A tryptophan on a loop is the most distinctive residue of this site on SsrA-binding protein, the target of a 92-residue helical minibinder. All structures and binding effects here are computed predictions, not experimental findings.

Target sequence: MAKGEGHILAQNKKARHDYHIVETVEAGIVLTGTEIKSVRAARIQLKDGFAQIKNGEAWLVNVHIAPFEQGNIWNADPERTRKLLLKKREITHLANELKGSGMTLVPLKVYLKDGFAKVLIGLAKGKHEYDKRETIKRRDQERDIKKQMKHYNAR

Starting binder: DDSDWEDEMKVFKKVVEAIYYLANGGNLPGYLKHKAIIEEFVAKFDRMKELHKKNKKGELSDDEEDEYDRVLLELTNLLGDIVDIFIEIAAQ

Predicted structure:
Amino acid sequence: MAKGEGHILAQNKKARHDYHIVETVEAGIVLTGTEIKSVRAARIQLKDGFAQIKNGEAWLVNVHIAPFEQGNIWNADPERTRKLLLKKREITHLANELKGSGMTLVPLKVYLKDGFAKVLIGLAKGKHEYDKRETIKRRDQERDIKKQMKHYNAR
Amino acid sequence: DDSDWEDEMKVFKKVVEAIYYLANGGNLPGYLKHKAIIEEFVAKFDRMKELHKKNKKGELSDDEEDEYDRVLLELTNLLGDIVDIFIEIAAQ
Repeated sequence: MAKGEGHILAQNKKARHDYHIVETVEAGIVLTGTEIKSVRAARIQLKDGFAQIKNGEAWLVNVHIAPFEQGNIWNADPERTRKLLLKKREITHLANELKGSGMTLVPLKVYLKDGFAKVLIGLAKGKHEYDKRETIKRRDQERDIKKQMKHYNAR
Repeated sequence: DDSDWEDEMKVFKKVVEAIYYLANGGNLPGYLKHKAIIEEFVAKFDRMKELHKKNKKGELSDDEEDEYDRVLLELTNLLGDIVDIFIEIAAQ
């Protein structure tokens, strides 16, 4: 099955809006027993989440997995940092790409693949400076058109 | 250091201890009802312990690195089933 394919449980619409995605990598995610129950029920929120490479390991940070109602004493902190499973070469590659680049790692989607929870991680560069210029340009053009229409109709 | 990974190995160990309690009279009918899933978890945990020991020494082969990740994901999935079992037993 190709990277990123499977039964979709969550997508990060904010990340896809805010970033240009340079490349992607599929990671496993180490979950507790109650967390896998919540994830399979699609009770996971990826917005504002990110991944980090630290000491040769990959970590998923600030991702919310809702407590499993019947899990009471077994429930973990909904926003605990979680280990991502990537090949050593993938971790090294991403660490090198992040070095001095201004890029970040963002979770794009979570899905079930062959019964396992997987996270598609995007190497991402922010759009905000480019999108700001394009938005300002479009807004100015729209104002000019409206101004011309107003002038024409006022005559 | 005391990484979240070491804490998760402790969780797996406590789950296995609870399983042995059930088998030794704590709830034998519950154990027998779910024996296949329980025994699969225990077997994979035993293998995970071997792989984890090698991983700490940097001695995993390329095939064993792939197996390490696969067994860990398999244990994670089985924990979901084990939670269901413990909830069922607690409701009796």

Each mutant is made from the baseline, the best binder so far, and compared with it.

Is p.Leu73Val predicted to make the binder stick better?

Result: No, it makes binding far worse. On binder helix 3, Leu73 rests against target Gly28, Leu85 and Phe116. The mutant cannot be placed reliably, but valine may be too short to span this hydrophobic patch.

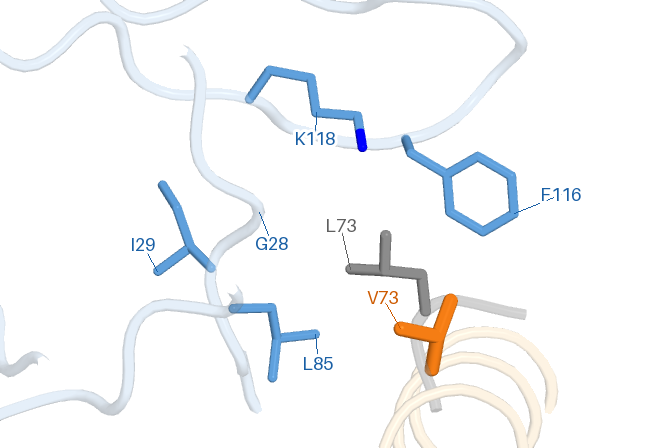
The p.Leu73Val edit, with the old side chain gray, the new one orange, and target residues including Gly28, Leu85 and Phe116 blue. In every panel, a dashed line is a polar contact in that particular model; the text counts only contacts that most of the models share.

Is the predicted effect of p.Leu73Trp/p.Gly80Gln on affinity enhancing, neutral or detrimental?

Result: Strongly detrimental. Leu73 is replaced again, along with helix 3's Gly80, which only grazes target Gly33, Ile36 and Lys37. Either larger side chain could crowd the interface, but no dependable pose emerges and neither edit can be singled out.

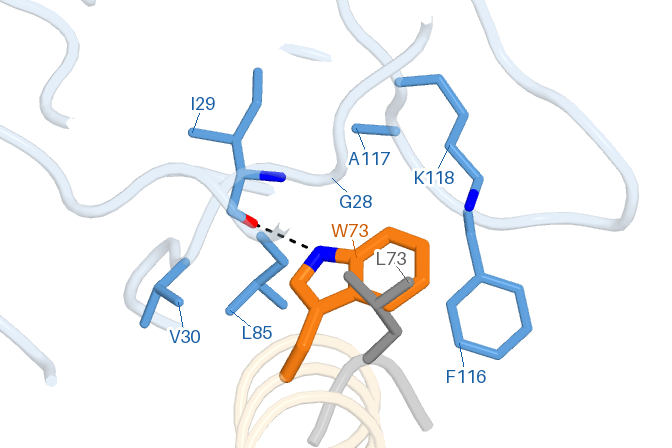
The p.Leu73Trp edit beside target Gly28, Leu85 and Phe116.

Is p.Asn77Thr expected to be a stronger or weaker binder than the baseline?

Result: Weaker. Asn77, on binder helix 3, hydrogen-bonds to target Arg40 and the Gly115 backbone while touching Phe116. The mutant's placement is uncertain; threonine probably cannot reproduce the amide's bonds.

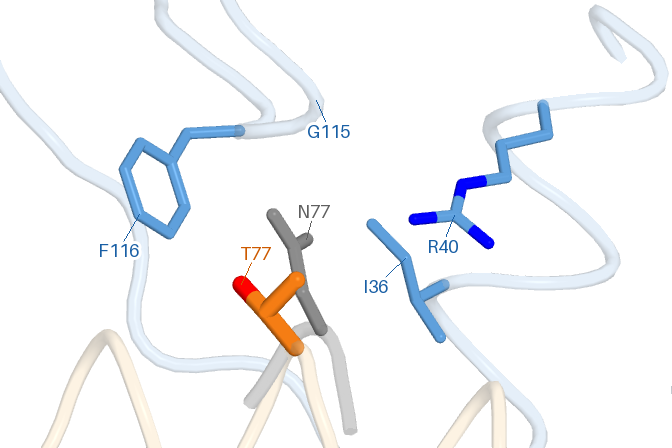
The p.Asn77Thr edit with target Arg40, Gly115 and Phe116.

Does p.Asn77His show enhanced predicted affinity over the baseline?

Result: No, diminished. Again there is no trustworthy pose. Histidine can form hydrogen bonds, but its ring may not suit the spacing of target Arg40 and Gly115.

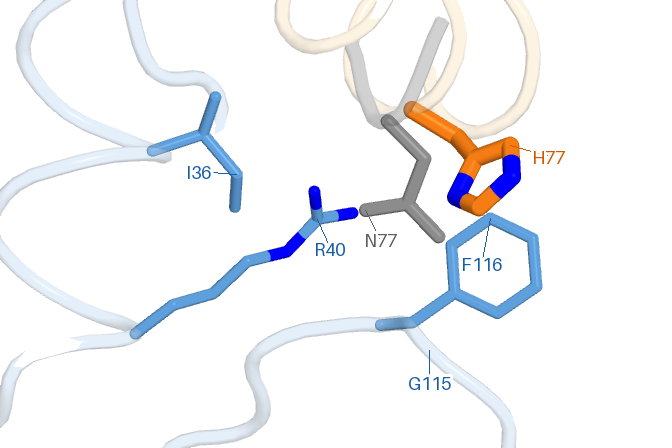
The p.Asn77His edit with target Arg40, Gly115 and Phe116.

Following p.Leu72Gln, how does modelled binding compare with the baseline?

Result: It is comparable. On binder helix 3, glutamine keeps leucine's packing against target Val30 and Leu85 and adds a hydrogen bond to Lys83, which binder Trp5 now also touches. The cost of partly burying an amide may offset these gains.

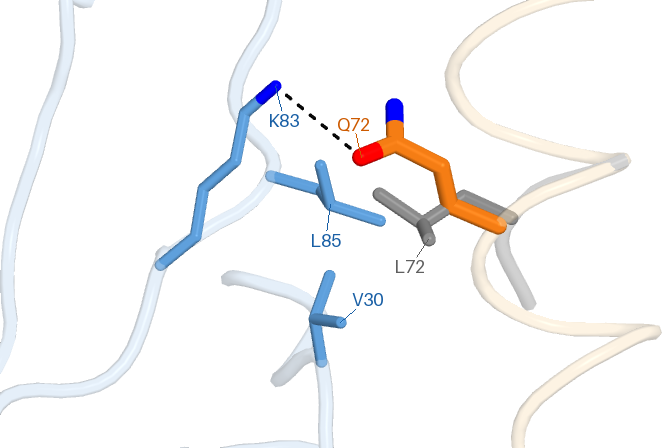
The p.Leu72Gln edit near target Val30, Lys83 and Leu85, with the old binder overlaid on the new pose.

Does p.Glu8Tyr improve the binder's predicted grip?

Result: No, binding stays roughly where it was. Glu8, on binder helix 1, forms a salt bridge with target Arg80. Tyrosine instead lies against Val30, Arg80 and Lys83, apparently an even trade of charge pairing for packing.

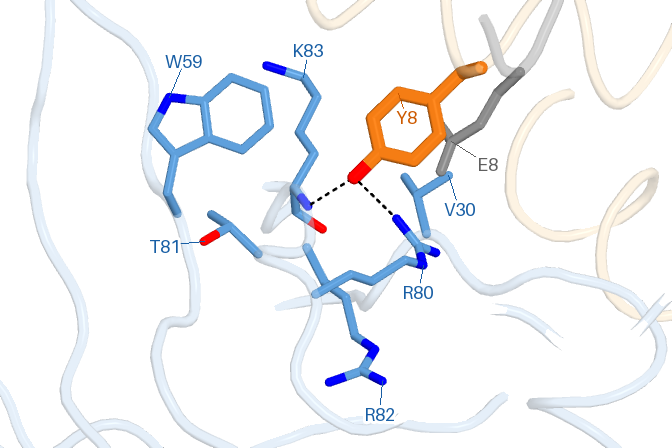
The p.Glu8Tyr edit beside target Val30, Arg80 and Lys83.

How would you classify the computed effect of p.Leu73Arg/p.Val83Tyr on affinity?

Result: Strongly detrimental. Arginine brings charge to Leu73's hydrophobic patch, while tyrosine enlarges a helix 3 residue that meets target Gly33 and Phe68. Either could be responsible, and the mutant has no reliable pose to inspect.

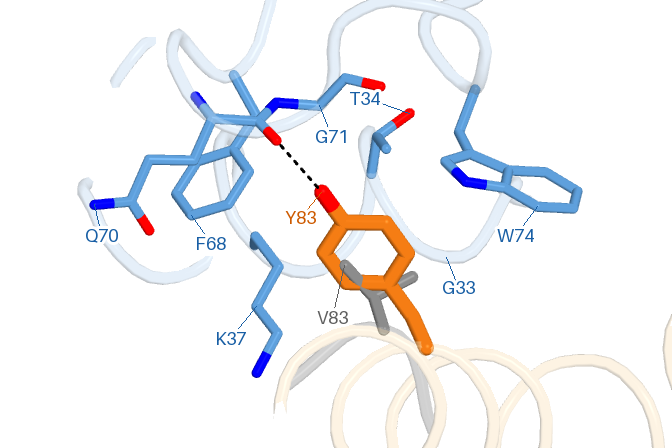
The p.Val83Tyr edit near target Gly33, Lys37 and Phe68.

Is p.Ile87Gln modelled as a stronger or weaker binder than the baseline?

Result: Neither, about on par. This helix 3 position exchanges packing against target Phe68 and Gln70 for a hydrogen bond to the Gln70 backbone. Binder Val15 and Val83 gain contact with target Trp74, while Val83 leaves Gly33. The changes seem to cancel.

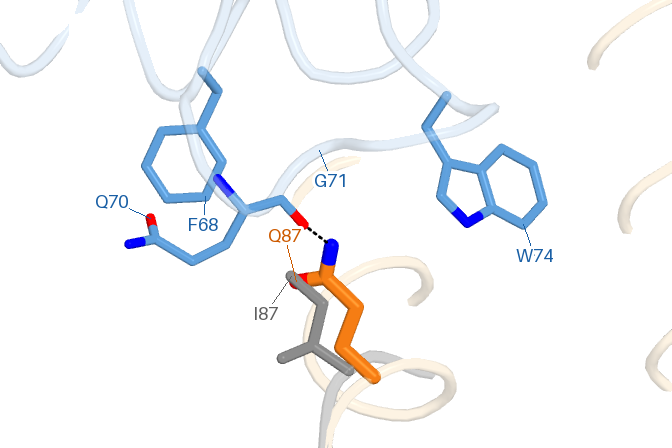
The p.Ile87Gln edit with target Phe68, Gln70 and Trp74.

Is affinity predicted to be enhanced by p.Asn55Asp?

Result: Yes, greatly. Asn55, on binder helix 2, has no steady partner, whereas aspartate forms a salt bridge with target Lys88. Adding a complementary charge at almost the same size plausibly helps, though packing also shifts elsewhere: binder Phe12, for example, replaces Leu72 against target Val30. This mutant becomes the baseline.

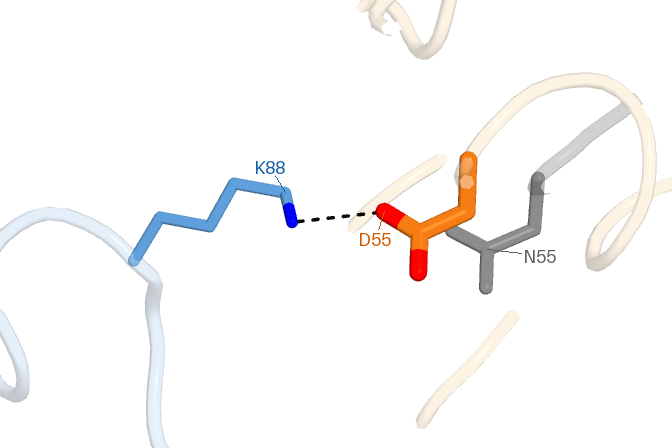
The p.Asn55Asp edit beside target Lys88.

After p.Asp69His, how is the binder expected to compare with the baseline?

Result: It binds better. Asp69, on binder helix 3, only skims target Leu85, Leu86 and Lys87. Histidine settles against both leucines, which probably suit a ring better than a carboxylate, and binder Thr76 gains contact with target Ile36. The edit is kept.

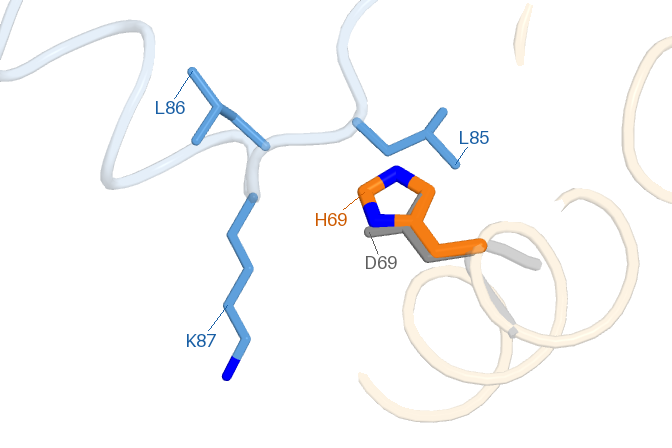
The p.Asp69His edit with target Leu85, Leu86 and Lys87.

Is p.His69Trp predicted to tighten binding?

Result: No, it makes binding worse. Tryptophan retains target Leu85 but loses Leu86, and binder Thr76 parts from target Ile36. The larger ring seems to fit less well, so His69 stays.

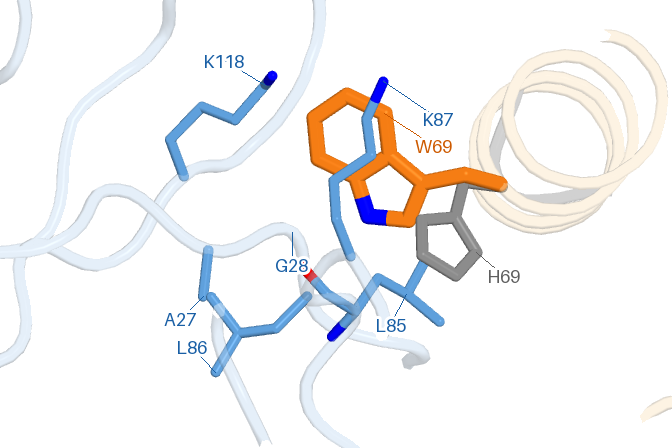
The p.His69Trp edit near target Gly28, Leu85 and Leu86.

On this baseline, is p.Asn77His enhancing, neutral or detrimental to computed affinity?

Result: Detrimental. Histidine preserves the hydrogen bond to target Arg40 and the contact with Phe116, but loses the bond to the Gly115 backbone. Binder Thr76 also loses target Ile36. Asparagine's advantage may lie in reaching both polar partners at once.

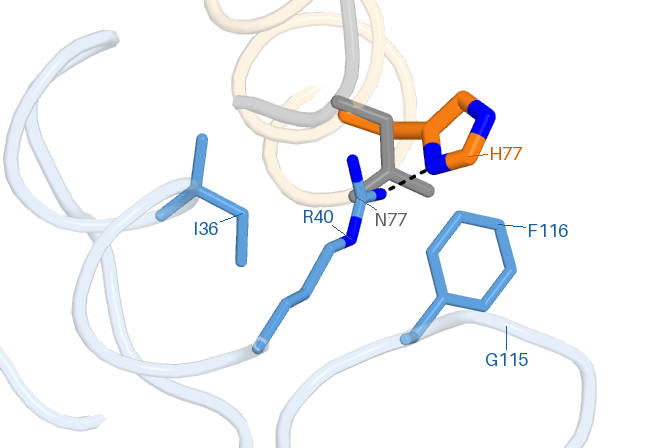
The p.Asn77His edit among target Ile36, Arg40, Gly115 and Phe116.

Is p.Val15Met/p.Leu79Ala a stronger or weaker predicted binder than the baseline?

Result: Stronger. On binder helix 1, methionine lies against target Trp74, which valine hardly reaches. On helix 3, alanine gives up leucine's contact with target Thr32 and just brushes Gly33. Binder Ala18 also meets Trp74, and binder Thr76 hydrogen-bonds to the target's Leu31 backbone. Longer reach and reduced bulk could each help, but their effects are not separated. Both edits carry forward.

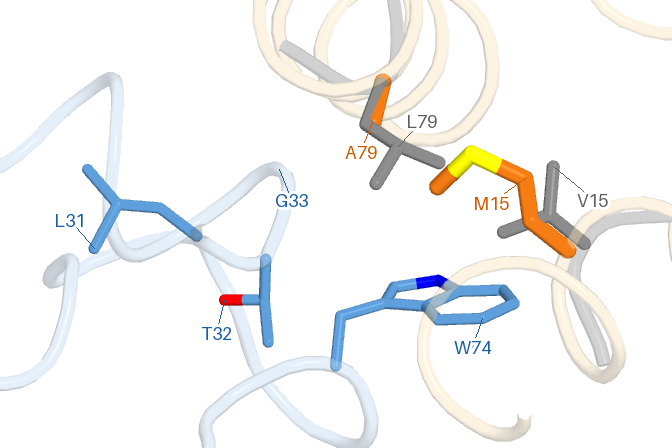
The p.Val15Met/p.Leu79Ala edits with target Leu31, Thr32, Gly33 and Trp74.

Does p.Asp55Ser/p.Glu65Met show enhanced modelled affinity?

Result: No, comparable. In this baseline, binder Asp55 only grazes target Lys88, while Glu65 on helix 3 touches target Lys87 and hydrogen-bonds to the Lys88 backbone. Neither replacement holds a steady contact. The contacts do not explain why this costs so little, given Asp55's earlier benefit. Neither edit is kept.

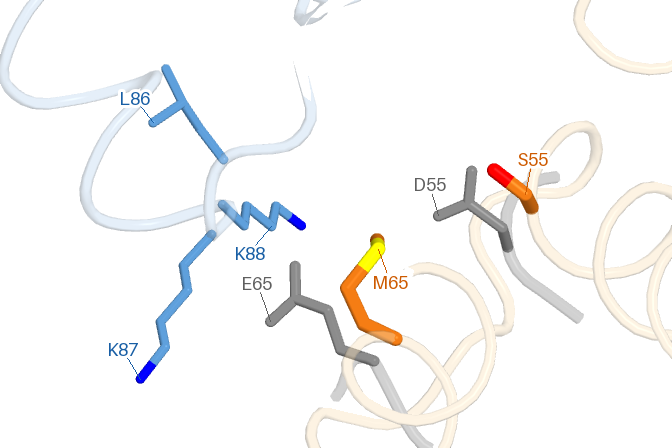
The p.Asp55Ser/p.Glu65Met edits near target Leu86, Lys87 and Lys88.

Following p.Glu6Thr, how does predicted binding compare with the baseline?

Result: It is better. Glu6, in the loop before binder helix 1, has no lasting target contact, but threonine nestles against target Trp59 and Lys83. Binder Asp7 also gains a salt bridge with target Arg80, suggesting that the compact residue helps seat the whole segment. The edit joins the baseline.

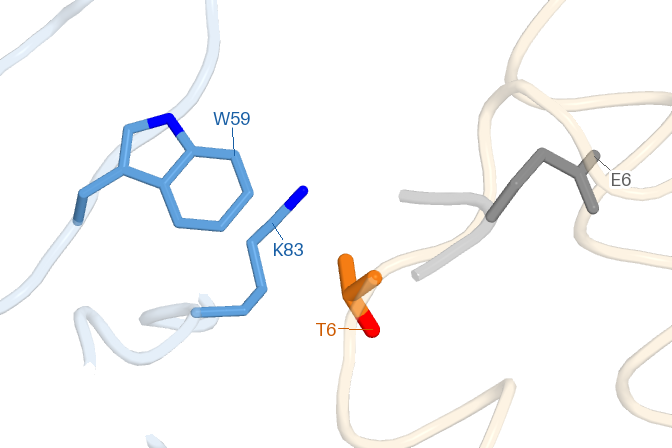
The p.Glu6Thr edit beside target Trp59 and Lys83, with the old binder overlaid on the new pose.

Is p.Val11Asp expected to make the binder stick better?

Result: No, binding stays about the same. On binder helix 1, aspartate keeps valine's contact with target Thr32 but trades Trp74 packing for a hydrogen bond to the Gly33 backbone. Binder Asp55 regains its salt bridge with target Lys88. Gains and losses appear balanced, and Val11 stays.

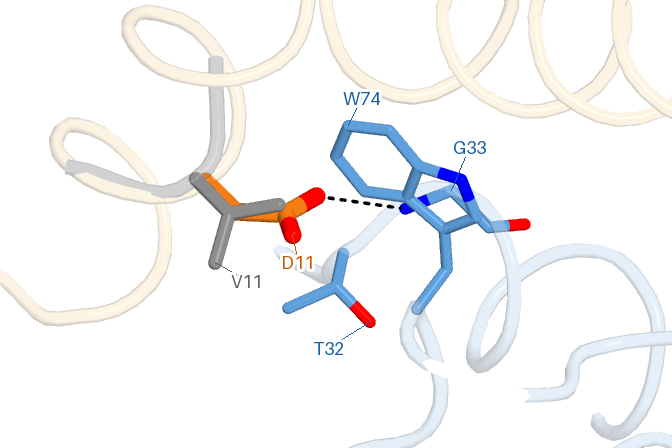
The p.Val11Asp edit with target Thr32, Gly33 and Trp74.

The best design overall carries p.Glu6Thr/p.Val15Met/p.Asn55Asp/p.Asp69His/p.Leu79Ala. It is predicted to bind far better than the start, with a confidently modelled interface.

Final binder: DDSDWTDEMKVFKKMVEAIYYLANGGNLPGYLKHKAIIEEFVAKFDRMKELHKKDKKGELSDDEEDEYHRVLLELTNLAGDIVDIFIEIAAQ

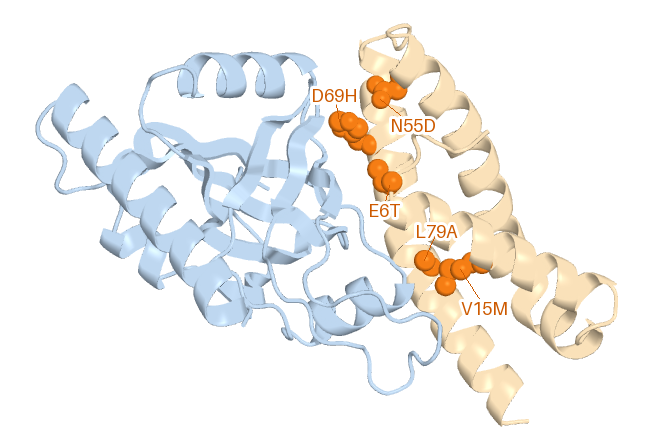
The whole final complex, with the target pale blue, the binder pale orange, and side chains that differ from the start as orange spheres.

What does this target want from a binder?

The predictions favor a closely fitted helix 3: Leu73 against target Gly28, Leu85 and Phe116; Asn77 bonding to target Arg40 and Gly115; and a modest ring, His69, against target Leu85 and Leu86. Around this core, they favor compact Thr6 by target Trp59, and Met15 on target Trp74 together with a small Ala79. Acidic binder residues complement the site's basic ones, with Asp7 and Glu8 at target Arg80 and Asp84 at target Lys37. Asp55 near target Lys88 is also favored, although its benefit seems to depend on context.

Binder positions 8, 11, 72 and 87 tolerate the replacements tried, and an added hydrogen bond does not by itself promise better predicted binding. The predictions argue against shortening Leu73 to valine, replacing Asn77 with threonine or histidine, and enlarging His69 to tryptophan. Bulky or charged residues at binder position 73 also look risky, though they appear only alongside other edits.